Student: The target is the DUF3006 domain-containing protein from Robinsoniella.

Target sequence: MFVIDRIEKKYAVCEMEDKTMINILIEKLPSGCKEGSCLELNENGEYIILEEETVQRKKRMEERFSRLFQK

Starting antibody Fv: VH: EVQLVESGGGLVKPGGSLRLSCAASGFTFSKYLMHWVRQTPEKRLEWVASITNGGGNDYFPDSVKGRFTISRDNAKNSLYLQMNSLRAEDTAVYYCARDPYRGGLLLPEGMAVWGQGTTVTVSS VL: DIVMTQTPLSLSVTPGQPASISCKSSQRLLSSGGTNYLNWYLQKPGQSPQLLIYFASDRASGVPDRFSGSGSGTDFTLKISRVEAEDVGVYYCMQIYESPFTFGGGTKVEIK

Here is the predicted structure of the unmutated complex.
């Protein structure tokens, strides 16, 4: 599993779990990918969006952020 | 490769000032909430500052509030800590660290990216 | 402020034997969404802290499965099933639930 850090003209620059960065051609990515999408490579060599995981991680951080810096 | 590198540490007398820098590379620095964390000679870890990804909000514990200022230059991928009115108890190794909060998105870790640290010694 | 209390302060462990470290927080770290905002770190001699466990029980990338985290709310445990020489260092728990973010006092783990 990895996360899209940013999207450039031809590539998504992805942060891997070991904190290495790789470039993946945008044409190889599923439609609907954006910054922060969680992806994995399936057994068929296809990149898939982990939609439920992406949503859950976003919810956790928004929940935490609302709490972090209340005065 | 995701990397943070601190610099600017040194020896300074009580009441003095020092500015620390943190150079970020390998990721979209401007999207991340960032921290400074220090480790005292007794090996205690203390959070000392945070700044939001856009730089619009900053946060400090009471021990440094009013003496320390945190800032960032997103065009230069750099984080700064201005330390004023330094005291002996500010002696520590200062780390910059990346928060898992990425504006509008979540990373799957709890603060995994730290620099190597820079040493500040406040002594007569 | 959330106080983080670690016990023991130090452990001396025979190689291959288990170790267990406790971290207790002065208030709950469990969110309404069911997430515990508790991290465990190892700082090896001469290094910066290295994340081992996040969300109380999830191993960070590259962390061996002999490390496990458990607990919820205010009581948390880090276990090492078989201590190896490379596990020597100081272990810290940290809450990132709310500011000021706070760390436990550390647990030094040594061989023998």
């Amino acid at each position: 599993m990895f996360v899209i850090d940013r999207i450039e003209k031809k590539y998504a620059v992805c942060e891997m779990e070991d904190k290495t960065m790789i470039n993946i051609l945008i044409e190889k990515l599923p439609s609907g990918c954006k910054e922060g999408s969680c992806l994995e490579l399936n057994e068929n060599g296809e990149y898939i969006i982990l939609e439920e995981e992406t949503v859950q991680r976003k919810k956790r951080m928004e929940e935490r952020f609302s709490r972090l810096f209340q005065k | 490769e995701v990397q943070l590198v601190e610099s600017g540490g040194g020896l300074v007398k009580p009441g003095g000032s020092l500015r620390l820098s943190c150079a970020a590379s390998g990721f979209t620095f401007s999207k991340y909430l960032m921290h400074w964390v220090r480790q005292t000679p007794e090996k205690r870890l203390e959070w000392v500052a945070s700044i939001t990804n856009g730089g619009g909000n900053d946060y400090f514990p009471d021990s440094v509030k009013g003496r320390f200022t945190i800032s960032r230059d997103n065009a230069k991928n750099s984080l700064y800590l201005q330390m004023n009115s330094l005291r002996a108890e500010d002696t520590a190794v200062y780390y910059c660290a990346r928060d898992p909060y990425r504006g509008g998105l979540l990373l799957p870790e709890g603060m995994a990216v730290w620099g190597q640290g820079t040493t500040v010694t406040v002594s007569s | 402020d959330i106080v983080m209390t670690q016990t023991p302060l130090s452990l001396s462990v025979t190689p291959g034997q288990p170790a267990s470290i406790s971290c207790k927080s002065s208030q709950r770290l469990l969110s309404s969404g069911g997430t515990n905002y508790l991290n465990w770190y190892l700082q090896k001699p001469g290094q910066s802290p290295q994340l081992l466990i996040y969300f109380a029980s999830d191993r960070a990338s590259g962390v061996p499965d002999r490390f496990s985290g458990s607990g919820s709310g205010t009581d948390f445990t880090l276990k090492i099933s078989r201590v190896e020489a490379e596990d020597v260092g100081v272990y810290y728990c940290m809450q990132i639930y709310e500011s000021p973010f706070t760390f436990g006092g550390g647990t030094k783990v040594e061989i023998k």

Tutor: Every structure and outcome here is a model's prediction, and none has been checked by experiment.

Student: Numbering each chain sequentially, the first step swaps heavy-chain tyrosine 101 to tryptophan and proline 108 to glutamine. What happens?

Tutor: Tyr101 rests against the target's Met61 and Phe65, and Pro108 against its Arg57. The variant scores below the starting design, which remains our reference. The model cannot place it reliably, so the cause is unclear: a bulkier ring or a looser loop could be responsible.

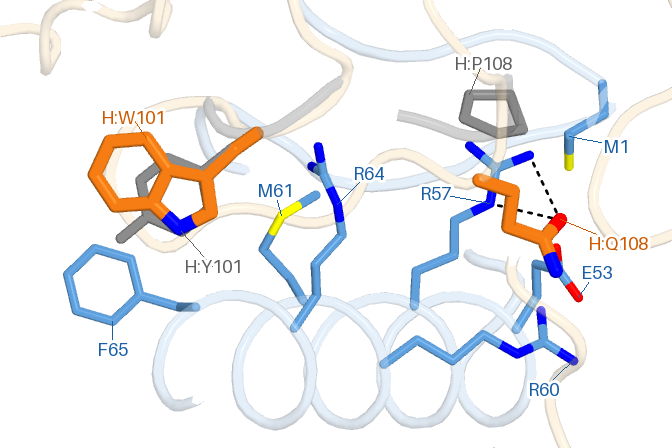
Heavy-chain tyrosine 101 to tryptophan and proline 108 to glutamine, with old side chains gray, new ones orange, and target residues including Arg57, Met61 and Phe65 blue. Only one of the repeated predictions is pictured each time, with dashes for its possible hydrogen bonds; the description keeps to bonds found in a majority of the models.

Student: What about heavy-chain leucine 106 to glycine with light-chain tyrosine 37 to phenylalanine?

Tutor: Leu106 lies against target Arg60 and Met61, while Tyr37 hydrogen-bonds to the backbone of Arg60 and leans on target Arg64. By the model, this pair is far less likely to bind, and no dependable structure emerges. One swap frees the loop and the other removes a hydroxyl, and either could be costly.

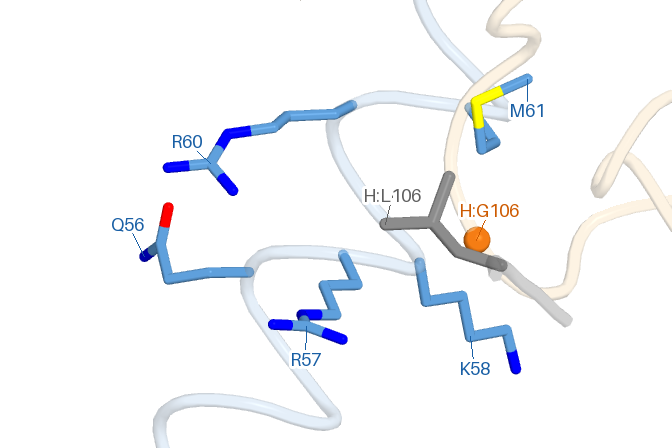
Heavy-chain leucine 106 to glycine, overlaid on the earlier pose near target Arg57, Arg60 and Met61.

Student: And heavy-chain leucine 106 to asparagine, by itself?

Tutor: This replaces the same leucine beside target Arg60 and Met61. It scores above the reference and takes its place. Asn106 only grazes target Arg57 and Met61, but the antibody shifts. Heavy-chain Trp47 and Tyr59 gain contact with target Phe69 and Phe65 respectively, and the backbone of heavy-chain Leu105 hydrogen-bonds to Arg57. Some contacts go, including the salt bridge from heavy-chain Asp99 to target Arg64. The benefit probably comes from the repositioning more than from asparagine's own contacts.

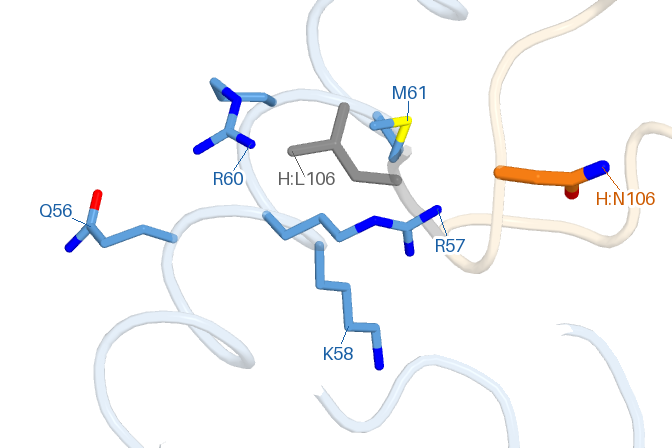
Heavy-chain leucine 106 to asparagine, beside target Arg57, Arg60 and Met61.

Student: With Asn106 in place, how do heavy-chain tyrosine 101 to phenylalanine and light-chain isoleucine 96 to threonine fare?

Tutor: Tyr101 now touches target Phe65, and the backbone of Ile96 hydrogen-bonds to target Arg64. Together the swaps score far below the reference. With no trustworthy arrangement to inspect, this step alone cannot separate their effects.

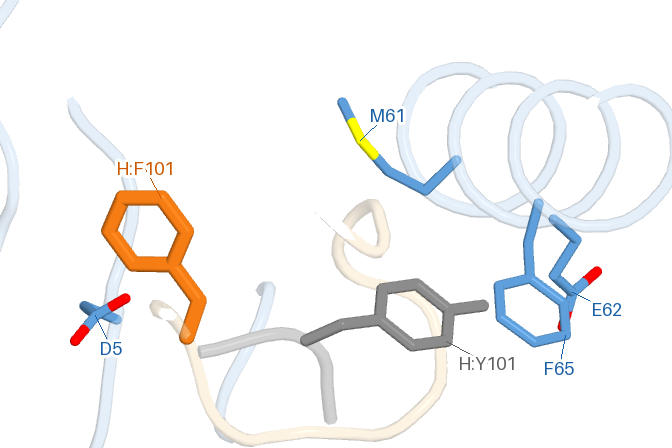
Heavy-chain tyrosine 101 to phenylalanine, overlaid on the earlier pose near target Met61, Glu62 and Phe65.

Student: What does heavy-chain tyrosine 101 to phenylalanine do alone?

Tutor: The ring that meets target Phe65 stays, and only its hydroxyl goes. The design is far less likely to bind, by the model, and has no reliable placement. This swap could therefore account for the previous drop. The hydroxyl seems to matter, though the contact with Phe65 does not explain why.

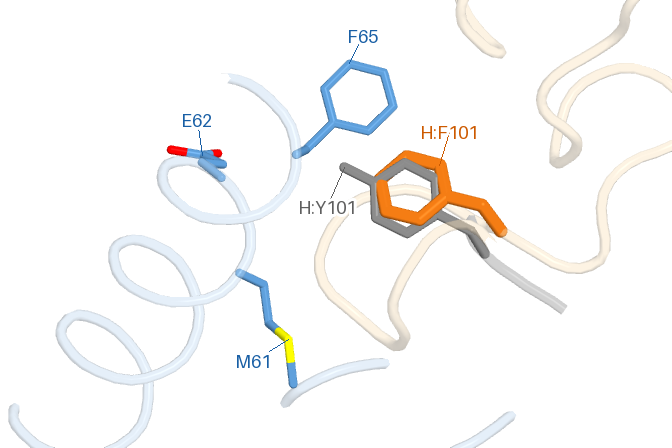
Heavy-chain tyrosine 101 to phenylalanine, with target Met61, Glu62 and Phe65.

Student: How about light-chain tyrosine 97 to phenylalanine?

Tutor: Tyr97 hydrogen-bonds to target Arg64 through its backbone. The variant scores about level with the reference, so tyrosine stays. Phe97 makes the same bond, which suggests why this hydroxyl is dispensable: the interaction belongs to the main chain.

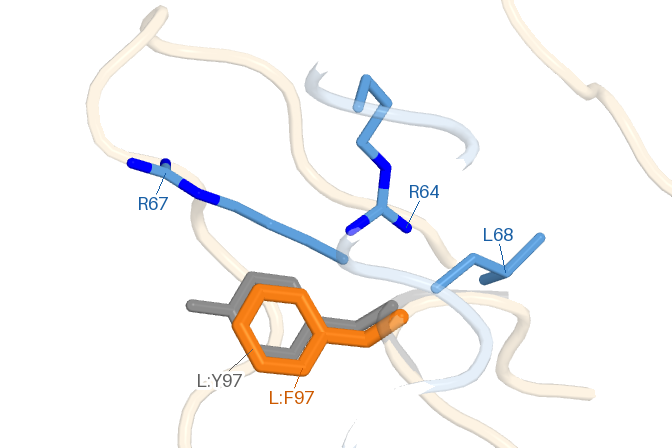
Light-chain tyrosine 97 to phenylalanine, near target Arg64, Arg67 and Leu68.

Student: What comes of heavy-chain leucine 105 to glycine?

Tutor: Leu105 sits against target Glu35, with its backbone bonded to target Arg57. Glycine scores far below the reference and leaves the complex uncertain. It still has the backbone atoms for that bond, but losing the side chain probably costs both packing and the restraint that holds them in position.

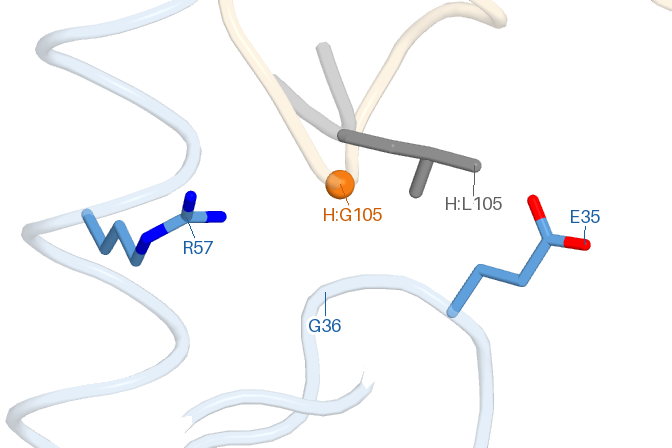
Heavy-chain leucine 105 to glycine, beside target Glu35, Gly36 and Arg57.

Student: Next come light-chain tyrosine 37 to glutamine and proline 100 to glutamine. What is predicted?

Tutor: In this reference, Tyr37 both presses against target Arg64 and hydrogen-bonds to it, while Pro100 has no lasting contact with the target. The model rates the variant much less likely to bind and settles on no clear pose. Glutamine cannot offer arginine a flat aromatic face, and removing proline may reshape its loop, but neither effect is isolated.

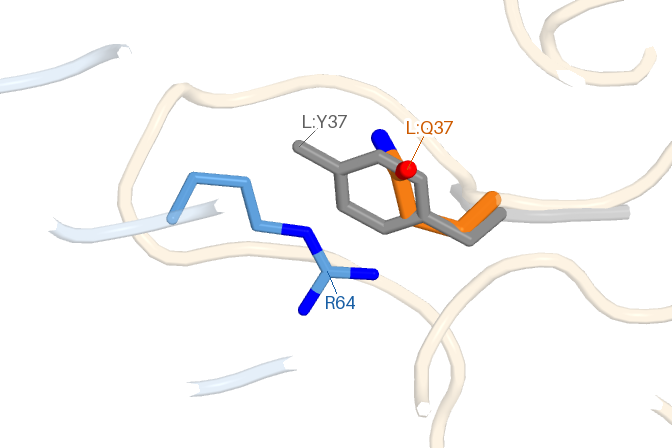
Light-chain tyrosine 37 to glutamine, overlaid on the earlier pose beside target Arg64.

Student: And heavy-chain serine 50 to proline with light-chain tyrosine 97 to tryptophan?

Tutor: Ser50 touches target Phe69, and Tyr97 has its backbone bond to target Arg64. This pair scores below the reference and is set aside. Both new residues keep those contacts, but their surroundings change. Heavy-chain Tyr59 leaves target Phe65 and Phe69, and light-chain Tyr37 loses its hydrogen bond to Arg64. New contacts, including heavy-chain Leu33 and Pro108 against Phe69, apparently do not compensate.

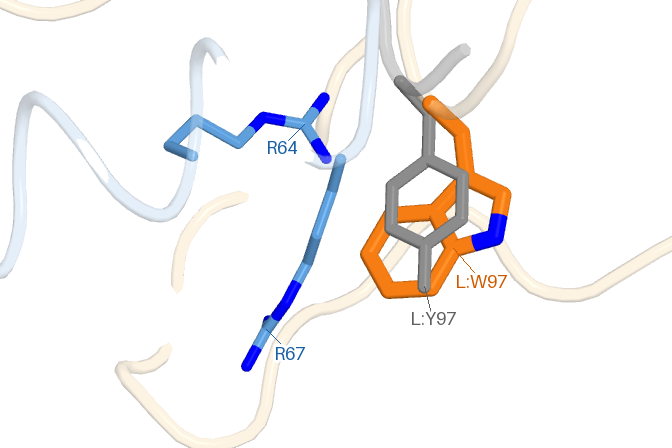
Light-chain tyrosine 97 to tryptophan, with target Arg64 and Arg67.

Student: What about heavy-chain glycine 104 to asparagine?

Tutor: Gly104 just brushes target Lys58, Met61 and Glu62. With asparagine, the design scores far below the reference and cannot be positioned with confidence. There may be little room for a side chain next to the target's helix, or the loop may need a bend that glycine makes most easily.

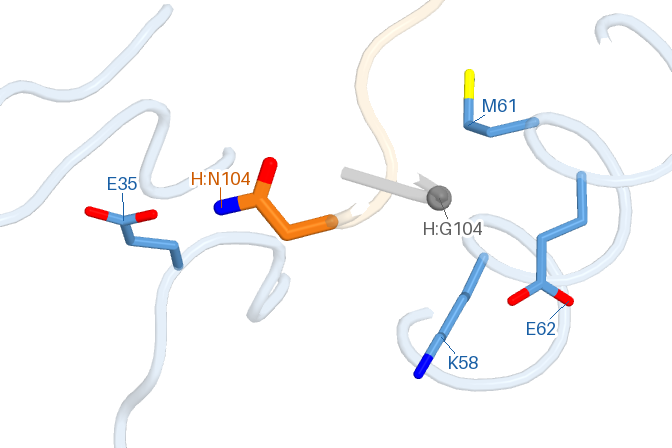
Heavy-chain glycine 104 to asparagine, overlaid on the earlier pose near target Lys58, Met61 and Glu62.

Student: How do heavy-chain asparagine 106 to proline and leucine 107 to asparagine do?

Tutor: Asn106 lightly touches target Arg57 and Met61, and Leu107 lies against target Met61 and Arg64. This design is far more likely to bind, by the model, and becomes the reference.

The pose shifts again. Pro106 nestles against target Gly36, Thr54 and Lys58, while Asn107 touches Met61 and hydrogen-bonds to Arg57 through its backbone. Heavy-chain Val2 regains contact with target Glu15 and Lys19, including a bond between backbones with Lys19, although the three gains noted with Asn106 disappear. Proline may stiffen the loop in a shape that fits the target, but the credit belongs to the pair.

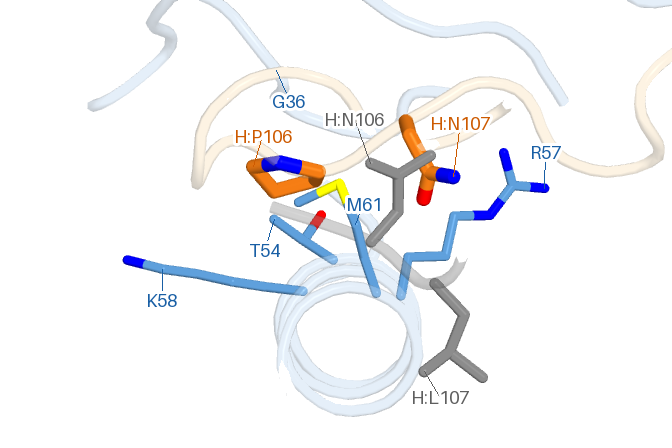
Heavy-chain asparagine 106 to proline and leucine 107 to asparagine, with the old binder overlaid on the new pose near target Gly36, Thr54, Arg57, Lys58 and Met61.

Student: From there, what follows from light-chain serine 99 to threonine and phenylalanine 101 to tyrosine?

Tutor: Ser99 hydrogen-bonds to the backbone of target Leu68 with both its own backbone and its side chain, and touches target Phe69. Phe101 lies against both residues. The result scores far below the reference, with no credible pose. The swaps add only a methyl and a hydroxyl, so this hydrophobic patch may tolerate little extra bulk or polarity.

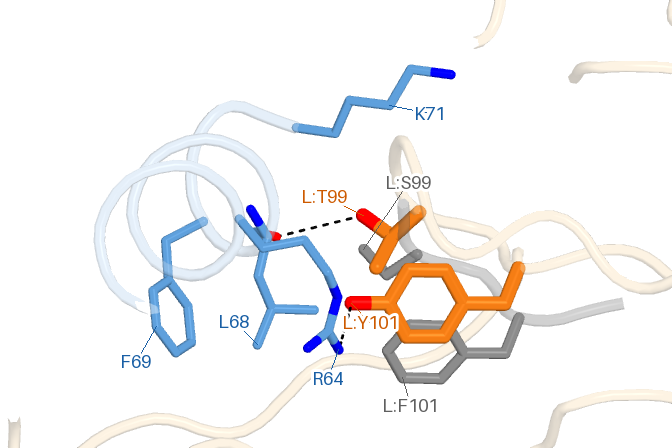
Light-chain serine 99 to threonine and phenylalanine 101 to tyrosine, near target Leu68 and Phe69.

Student: And heavy-chain asparagine 107 to tryptophan?

Tutor: Asn107 has its backbone bond to target Arg57 and its contact with target Met61. Tryptophan makes the design far less likely to bind, by the model. Trp107 lies against target Val3, Glu15 and Arg57, giving up that bond and Met61, and heavy-chain Pro108 loses touch with Glu15. The large ring seems to rearrange the loop, at a cost that a new hydrogen bond from heavy-chain Tyr101 to target Glu62 does not repay.

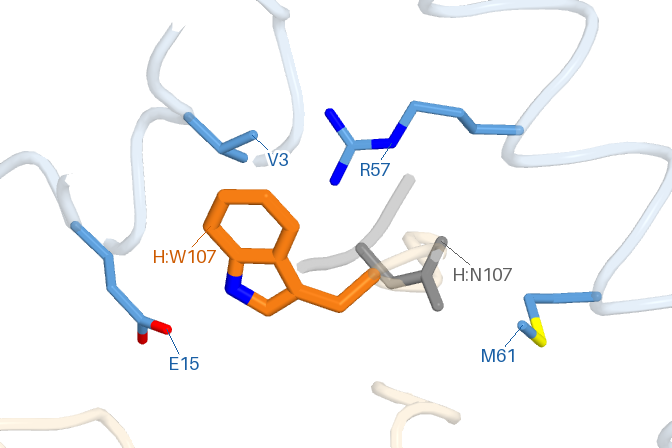
Heavy-chain asparagine 107 to tryptophan, with target Val3, Glu15, Arg57 and Met61.

Student: What happens with heavy-chain threonine 28 to lysine and glutamate 109 to tyrosine?

Tutor: Thr28 hydrogen-bonds to target Asp5 through backbone and side chain. Glu109 forms salt bridges with target Arg57 and Arg60, though it also sits near the like-charged target Glu53. The pair scores far below the reference, and its placement is unresolved. Tyrosine cannot form those salt bridges, and lysine, despite complementing Asp5 in charge, may be too long to replace threonine. Either could explain the drop.

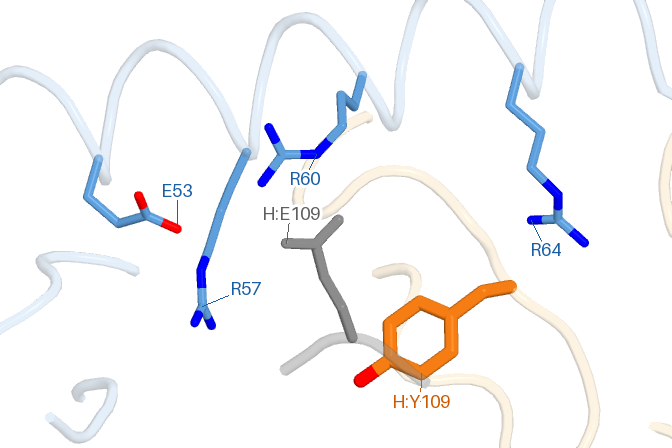
Heavy-chain glutamate 109 to tyrosine, overlaid on the earlier pose near target Glu53, Arg57 and Arg60.

Student: How about heavy-chain proline 108 to isoleucine with light-chain isoleucine 96 to threonine?

Tutor: Pro108 touches target Glu15, while Ile96 lies along target Arg64 and bonds to it through the backbone. This variant scores below the reference, which stands. Ile108 reaches target Val3, Glu15 and Glu17, and Thr96 keeps the bond but loses the packing. Heavy-chain Asn107 also leaves target Met61, and light-chain Ser99 loses its backbone's bond to target Leu68. Those losses may outweigh the added contacts, though neither swap can be singled out.

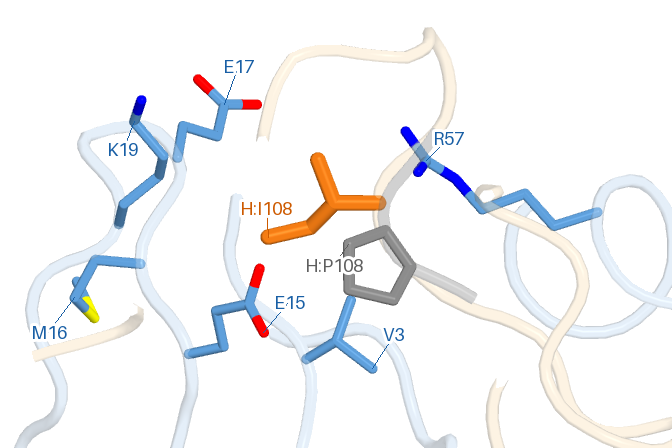
Heavy-chain proline 108 to isoleucine, near target Val3, Glu15 and Glu17.

Student: Which design comes out best overall?

Tutor: The one carrying heavy-chain leucine 106 to proline and leucine 107 to asparagine. By the model, it is far more likely to bind than the starting design, and its interface is predicted with confidence.

Its sequence: VH: EVQLVESGGGLVKPGGSLRLSCAASGFTFSKYLMHWVRQTPEKRLEWVASITNGGGNDYFPDSVKGRFTISRDNAKNSLYLQMNSLRAEDTAVYYCARDPYRGGLPNPEGMAVWGQGTTVTVSS VL: DIVMTQTPLSLSVTPGQPASISCKSSQRLLSSGGTNYLNWYLQKPGQSPQLLIYFASDRASGVPDRFSGSGSGTDFTLKISRVEAEDVGVYYCMQIYESPFTFGGGTKVEIK

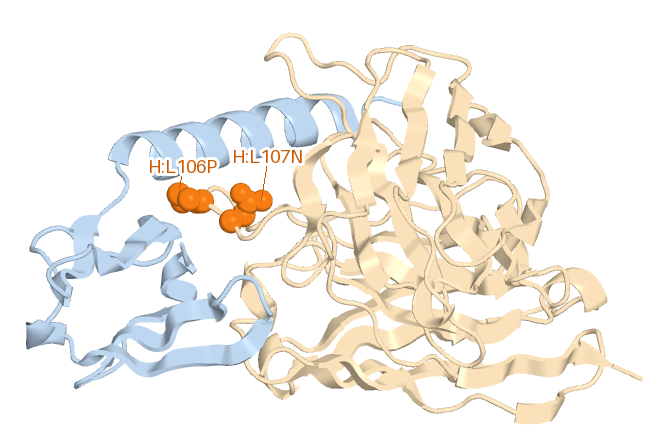
The whole final complex, with the target pale blue, the antibody pale orange, and side chains that differ from the start as orange spheres.

Student: So what does this target want from a binder?

Tutor: The predictions favor a closely fitted third heavy-chain binding loop: Tyr101, hydroxyl included, against target Met61 and Phe65, a tiny Gly104, a side chain like Leu105 against target Glu35, and the compact Pro106 and Asn107 along the target's helix.

The favored design also pairs opposite charges. Heavy-chain Asp99 meets target Arg64, and heavy-chain Glu109 meets target Arg57 and Arg60. Heavy-chain Arg98 meets target Glu15, and heavy-chain Arg102 meets target Asp5 and Glu35. No step tests these individually.

On the light chain, the predictions favor aromatic Tyr37 and hydrophobic Ile96 against target Arg64, with small Ser99 and nonpolar Phe101 at target Leu68 and Phe69, though that evidence comes from paired swaps. Light-chain position 97 accepts tyrosine or phenylalanine.

In the heavy chain, they argue most directly against phenylalanine at 101, asparagine at 104, glycine at 105 and tryptophan at 107. Extra contacts seem to be a poor trade when they cost backbone hydrogen bonds or the loop's fit.